# A nanobody against a bacterial AIG2-like protein, mutant by mutant

The target, a bacterial gamma-glutamylcyclotransferase AIG2-like domain-containing protein: MDNSNQRLNDVFFYGLYMDEEILKNKNVEPRNKRVAFANDYQLRIGNMATLLRKKDSQAYGLVYSLTHDEIDTLYKKSGLTDYISESILVELDDGSKIATLCCILLNEPSSSESNPEYFKKLKLCMESYNLPLPTTV

The starting binder, a 118-residue nanobody: QVQLVESGGGLVQPGGSLRLSCAASGFTFSSYPMIWVRQAPGKGPEWIAYIHKSHPYYRDDSTKGRFTISRDNAKNTLYLQMTSLKPEDTALYYCARGYPASTTPRYRGPGTQVTVSS

The target site combined strand residues (including Val35, Ala36, Phe37, Gln58, Tyr60 and Glu91), loop residues (Asp56, Asp93 and Asn130 through Leu133) and Glu127 on a helix. Numbering is sequential along each chain and follows no antibody scheme.

All structures and binding outcomes here were computed, not measured. Each mutant was built from and compared with the reference, meaning the best design so far.

## The binder's CDR2 and CDR3 loops

The starting nanobody had no reliably predicted position on the target, so its residues had no assignable contacts.

The first mutant carried P100V, in CDR3. The model said it weakened the interface. Valine frees a backbone that proline constrains, but this mutant could not be placed reliably either, leaving the cause unknown.

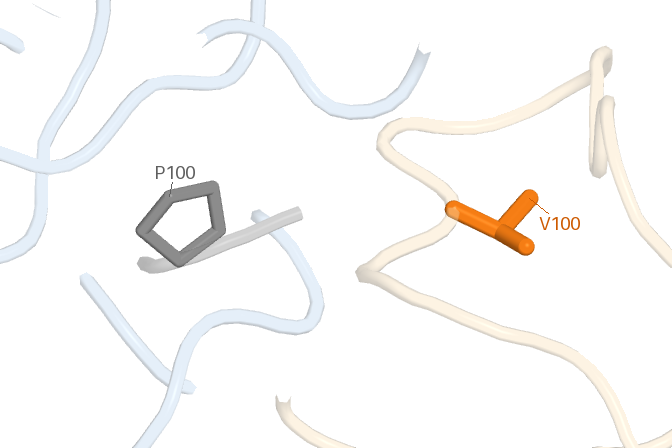
P100V, with the old binder laid onto the new pose, the old side chain gray and the new one orange; target residues, blue in close-ups, were too distant to draw. Throughout, dashed lines are the polar contacts of just the one model drawn; a bond that most other predictions lack is treated as absent in the text.

P56L replaced a CDR2 proline with leucine. Its predicted affinity was lower than the reference's. The binding geometry stayed uncertain, so no contact explained the drop.

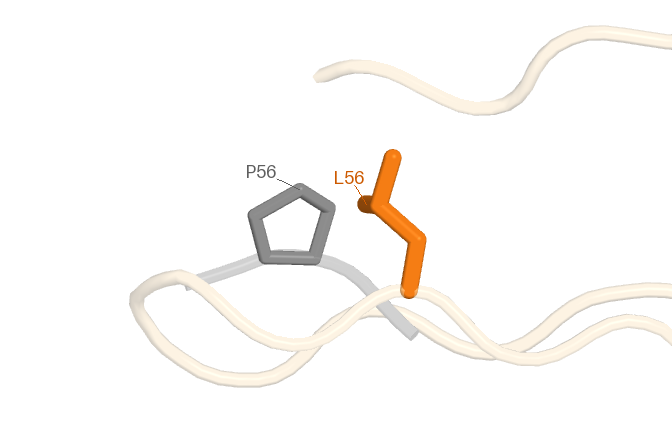
P56L, with no target residue near enough to draw.

Y57W, R59K and S102D together enlarged an aromatic ring and swapped one positive side chain for another in CDR2, and added a negative charge to CDR3. The computed call: worse. Without a trustworthy complex, no single change could be blamed.

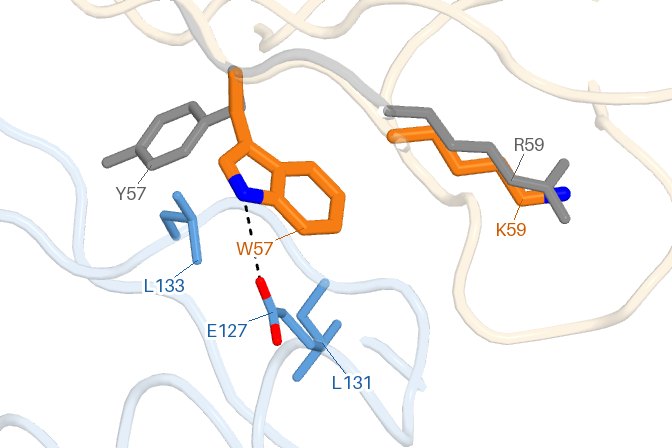
Y57W and R59K near target Glu127, Leu131 and Leu133, with the old binder laid onto the new pose.

H52K, K53Q and A101L shifted a lysine along CDR2 and put more bulk in CDR3. Their modelled effect on binding was detrimental. Again, there were no dependable contacts to interpret.

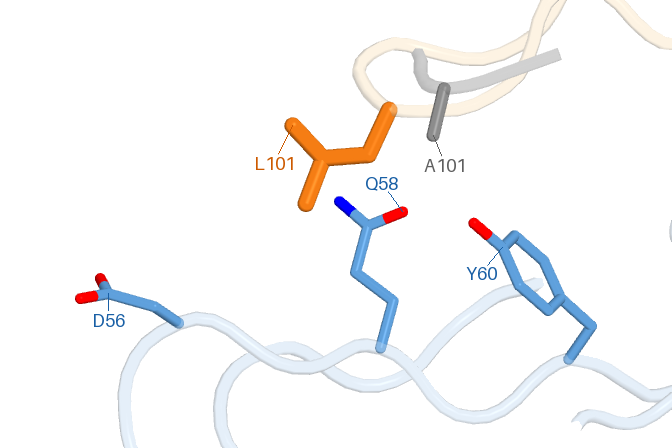
A101L near target Asp56, Gln58 and Tyr60, with the old binder laid onto the new pose.

Y99R, P100L and T103Y gave CDR3 a positive charge, a leucine in place of proline and a large ring in place of threonine. Together they were predicted to weaken binding. The placement remained unresolved, and the starting design was still the reference.

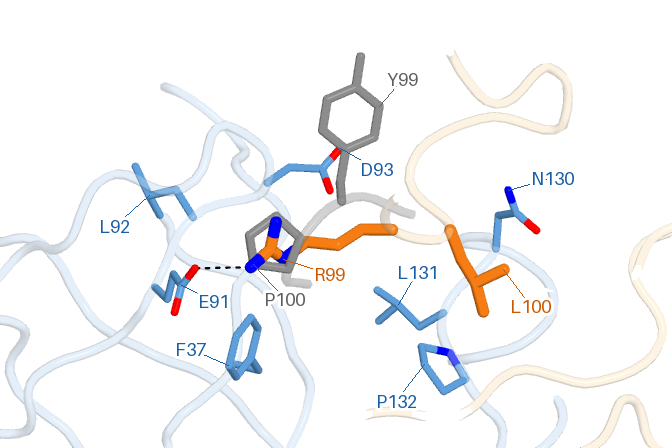
P100L and Y99R near target Phe37, Glu91, Asp93 and Pro132, with the old binder laid onto the new pose.

Y58F, Y99R and T103V paired the same arginine with the loss of two hydroxyls, one in each loop. The model said this greatly strengthened the interface, and a well-defined complex emerged. Binder Arg99 lay against target Asp93 and formed a salt bridge with it. Binder Val103 nestled against target Asn130 and Pro132, with a backbone-to-backbone hydrogen bond to Asn130, while binder Phe58 only grazed target Leu133.

Charge pairing and nonpolar packing plausibly anchored CDR3 at separate points, though this mutant alone could not divide the credit. All three changes were carried into the new reference.

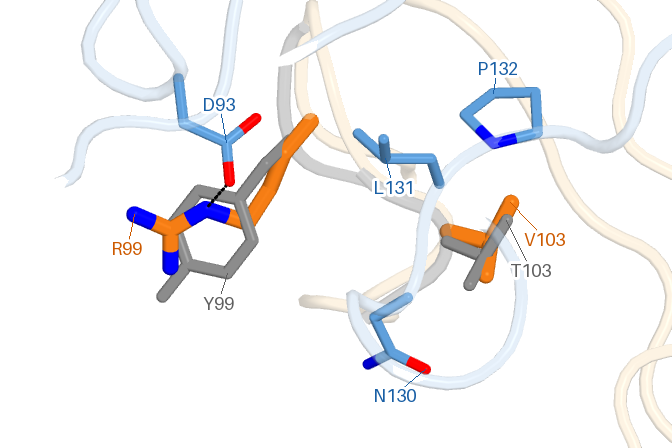
T103V and Y99R with target Asp93, Asn130, Leu131 and Pro132.

## CDR3 against the target's Asn130 loop and Val35 strand

V103T restored threonine where the binder's valine had touched target Asn130 and Pro132. Affinity, as modelled, fell below the reference's. Thr103 kept the backbone hydrogen bond and the Pro132 contact, and even added a hydrogen bond to the Asn130 backbone, but it no longer packed against Asn130. The two side chains are similar in shape, so this spot probably preferred a methyl to a hydroxyl, which must shed water to bind.

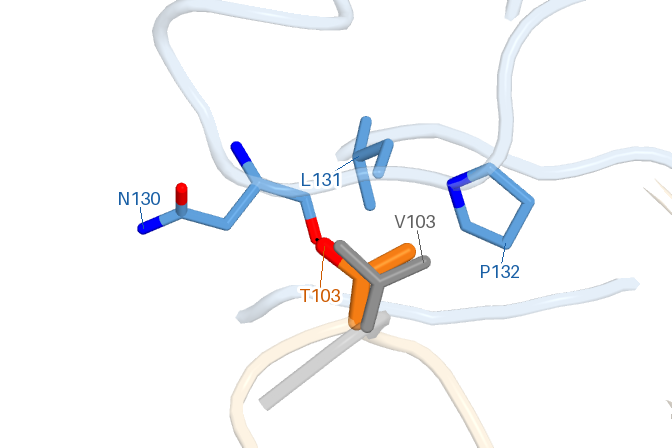
V103T with target Asn130, Leu131 and Pro132.

A101S added a hydroxyl to binder Ala101, which had rested against target Val35, Ala36 and Asp93 and hydrogen-bonded to Asp93 through its backbone. The computed call: much worse. Ser101 touched target Val35, Ala36 and Tyr60 and hydrogen-bonded to the Ala36 backbone, but lost Asp93.

The losses spread: binder Pro100 stopped packing against target Asp93, binder Ser102 lost its backbone bond to that aspartate, and binder His55 lost its bond to the backbone of target Asp56. Satisfying the new hydroxyl seems to have shifted the loop at its neighbours' expense.

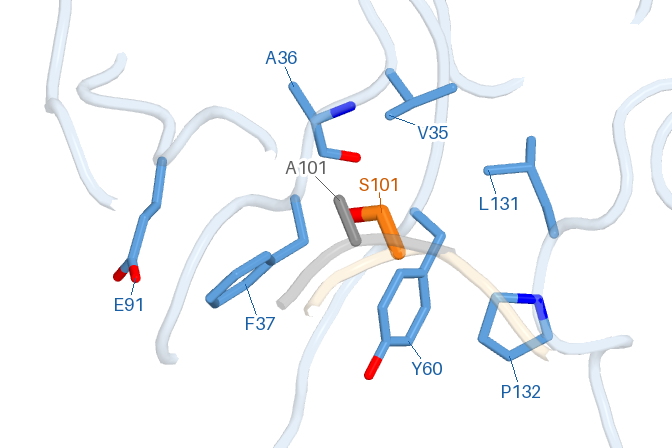
A101S with target Val35, Ala36, Phe37 and Tyr60 among the surrounding residues.

## Both loops, around target Tyr60 and Asp93

H55A, Y57G and R99Y altered three contacting residues. Binder His55 had touched target Asp56 and bonded to its backbone, binder Tyr57 had hydrogen-bonded to target Gln58 while lying against Tyr60 and Pro132, and binder Arg99 had paired with target Asp93. The predicted effect on binding was severely detrimental, and the model could no longer settle on a complex. Losing two rings and a charge pair probably removed support from both loops.

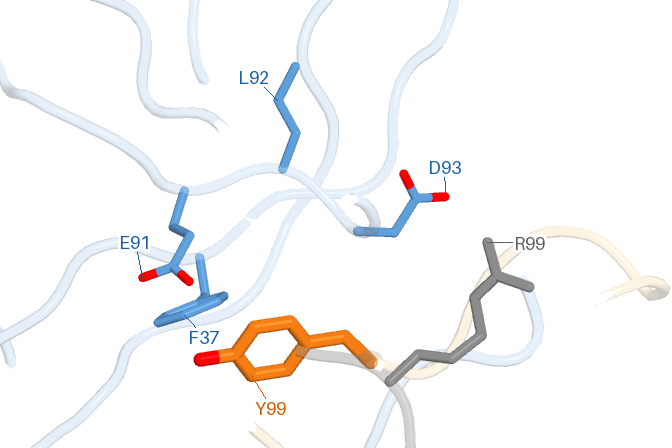
R99Y with target Phe37, Glu91, Leu92 and Asp93.

Y57N, P100V and A101G replaced the binder's Tyr57 ring, the proline that had touched target Phe37, Glu91 and Asp93, and the alanine beside target Val35 and Ala36. They were predicted to weaken binding greatly. Binder Asn57 kept target Pro132 and bonded to the Leu133 backbone, but lost Gln58 and Tyr60. Binder Val100 retained only target Phe37, and Gly101 made just glancing contacts.

Elsewhere, binder His55 gained packing against target Gln58, but binder Lys53 lost its hydrogen bond to target Asn39. Target Asp93 also lost its packing with binder Arg99 and its bond to the Ser102 backbone. A more flexible, less snug CDR3 was one plausible cause.

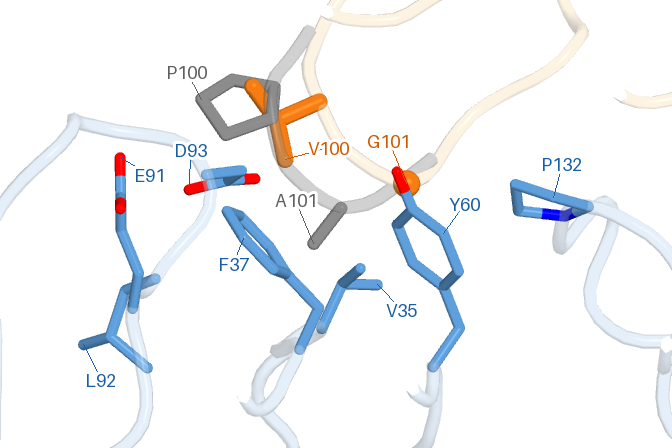
A101G and P100V with target residues including Val35, Phe37, Tyr60 and Asp93.

R59T, R99N and P100L replaced the binder arginines that had formed salt bridges with target Glu127 and Asp93, respectively, along with the proline against target Phe37. Predicted affinity was far lower than the reference's, and no dependable arrangement remained. Removing two positive charges opposite acidic residues probably hurt, though the proline change may also have contributed.

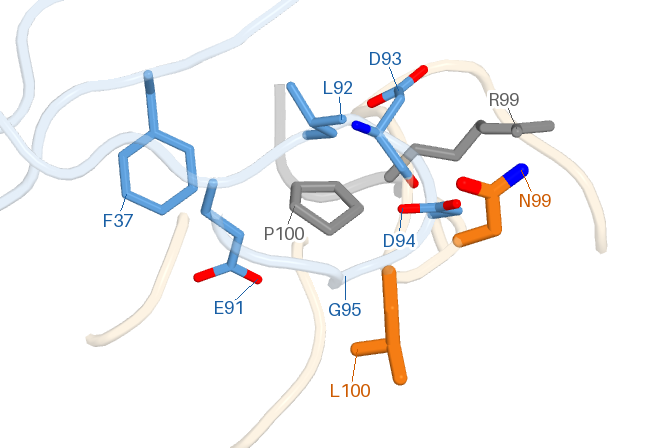
P100L and R99N, laid onto the reference's pose, near target Phe37, Glu91 and Asp93.

R99D alone reversed the charge of the binder residue paired with target Asp93. The computed call: much worse. The binder lost its defined placement, plausibly because a short, negative side chain would both forfeit the salt bridge and repel Asp93.

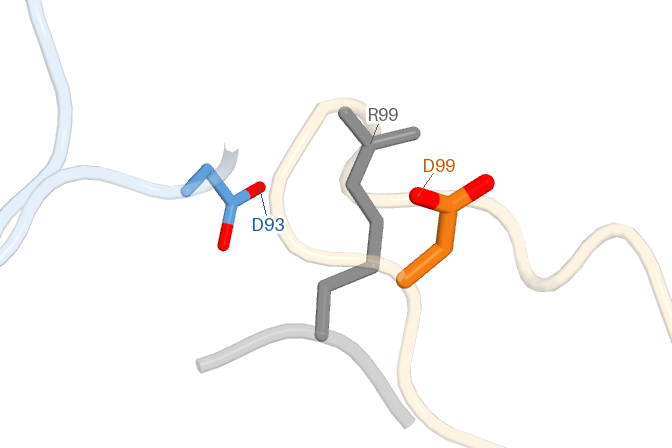
R99D, laid onto the reference's pose, beside target Asp93.

Y57L, S102N and V103A changed the binder's ring beside target Tyr60, the serine whose backbone and side chain had both bonded to target Asp93, and the valine against target Asn130 and Pro132. Their modelled effect on binding was strongly detrimental. No credible complex was left to inspect; poorer packing and disturbed hydrogen bonding could each have played a part.

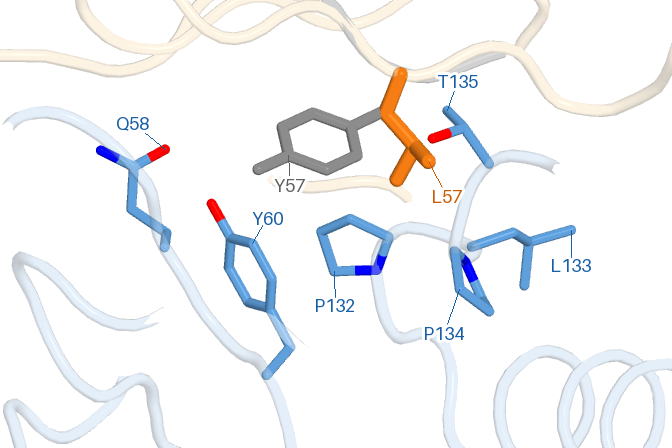
Y57L, laid onto the reference's pose, near target Gln58, Tyr60, Pro132 and Leu133.

## CDR2 beside target Pro132 and Leu133

F58Y returned a hydroxyl to binder Phe58, which had only brushed target Leu133. It was predicted to strengthen binding, and the mutant became the reference. Tyr58 made the same marginal contact, so the contacts did not explain the gain. The earlier Y58F had evidently been a cost outweighed by its two companions.

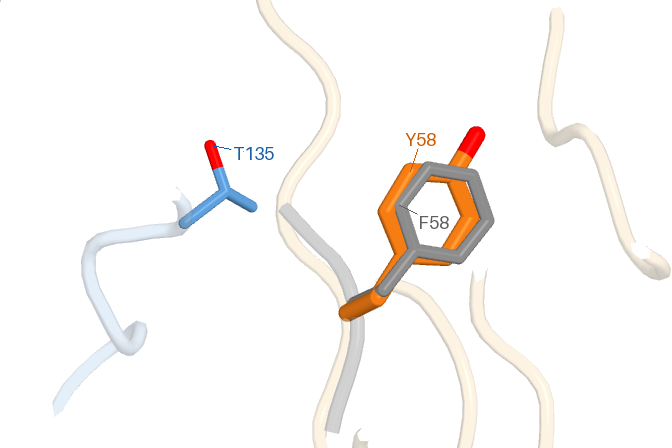
F58Y with target Thr135.

Y57L, now by itself, replaced the binder tyrosine that had hydrogen-bonded to target Gln58 and lain against Tyr60 and Pro132. The model said it greatly weakened the interface, and could no longer place the binder with confidence. Leucine is hydrophobic but has neither a flat ring nor a hydroxyl, suggesting that nonpolar bulk alone was insufficient here.

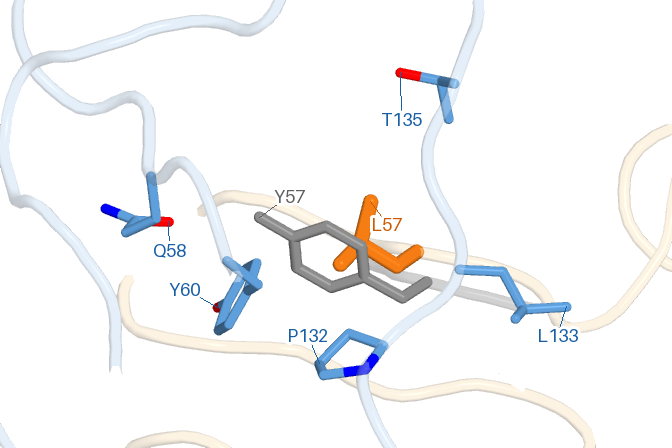
Y57L with target Gln58, Tyr60, Pro132, Leu133 and Thr135.

## The whole interface

The best design differed from the start only by Y99R and T103V. It was predicted to bind far better, through a confidently modelled interface.

Its sequence: QVQLVESGGGLVQPGGSLRLSCAASGFTFSSYPMIWVRQAPGKGPEWIAYIHKSHPYYRDDSTKGRFTISRDNAKNTLYLQMTSLKPEDTALYYCARGRPASVTPRYRGPGTQVTVSS

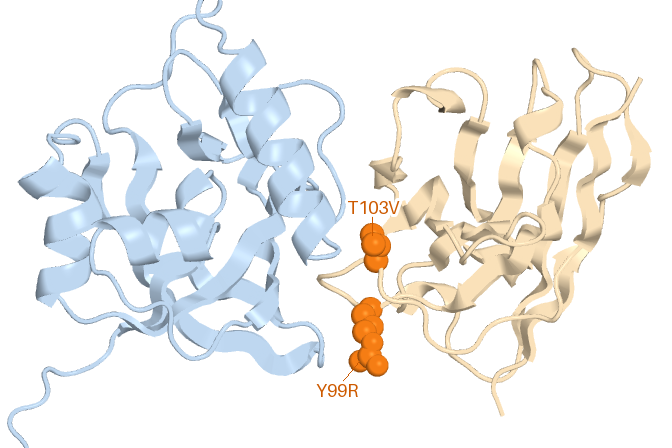
The final complex, with the target pale blue, the binder pale orange and side chains that differ from the start as orange spheres.

The predictions favored a CDR3 gathered around target Asp93. On the binder, that meant a long, positive arginine at 99, proline at 100 against target Phe37 and Glu91, a small nonpolar alanine at 101 against target Val35 and Ala36, and a hydrogen-bonding serine at 102. At 103 they preferred nonpolar valine against target Asn130 and Pro132.

In CDR2 they favored tyrosine at 57, for its packing and hydrogen bond, and at 58, for unclear reasons. The best model also paired binder Arg59 with target Glu127, binder His55 with target Asp56, binder His52 with target Phe37 and Tyr60, binder Tyr50 with target Pro132, and framework Trp47 with target Leu133, though none of these was changed alone.

The predictions disfavored a negative charge at binder position 99, leucine at 57, and a small hydroxyl-bearing side chain at 101 or 103, even when it gained a hydrogen bond.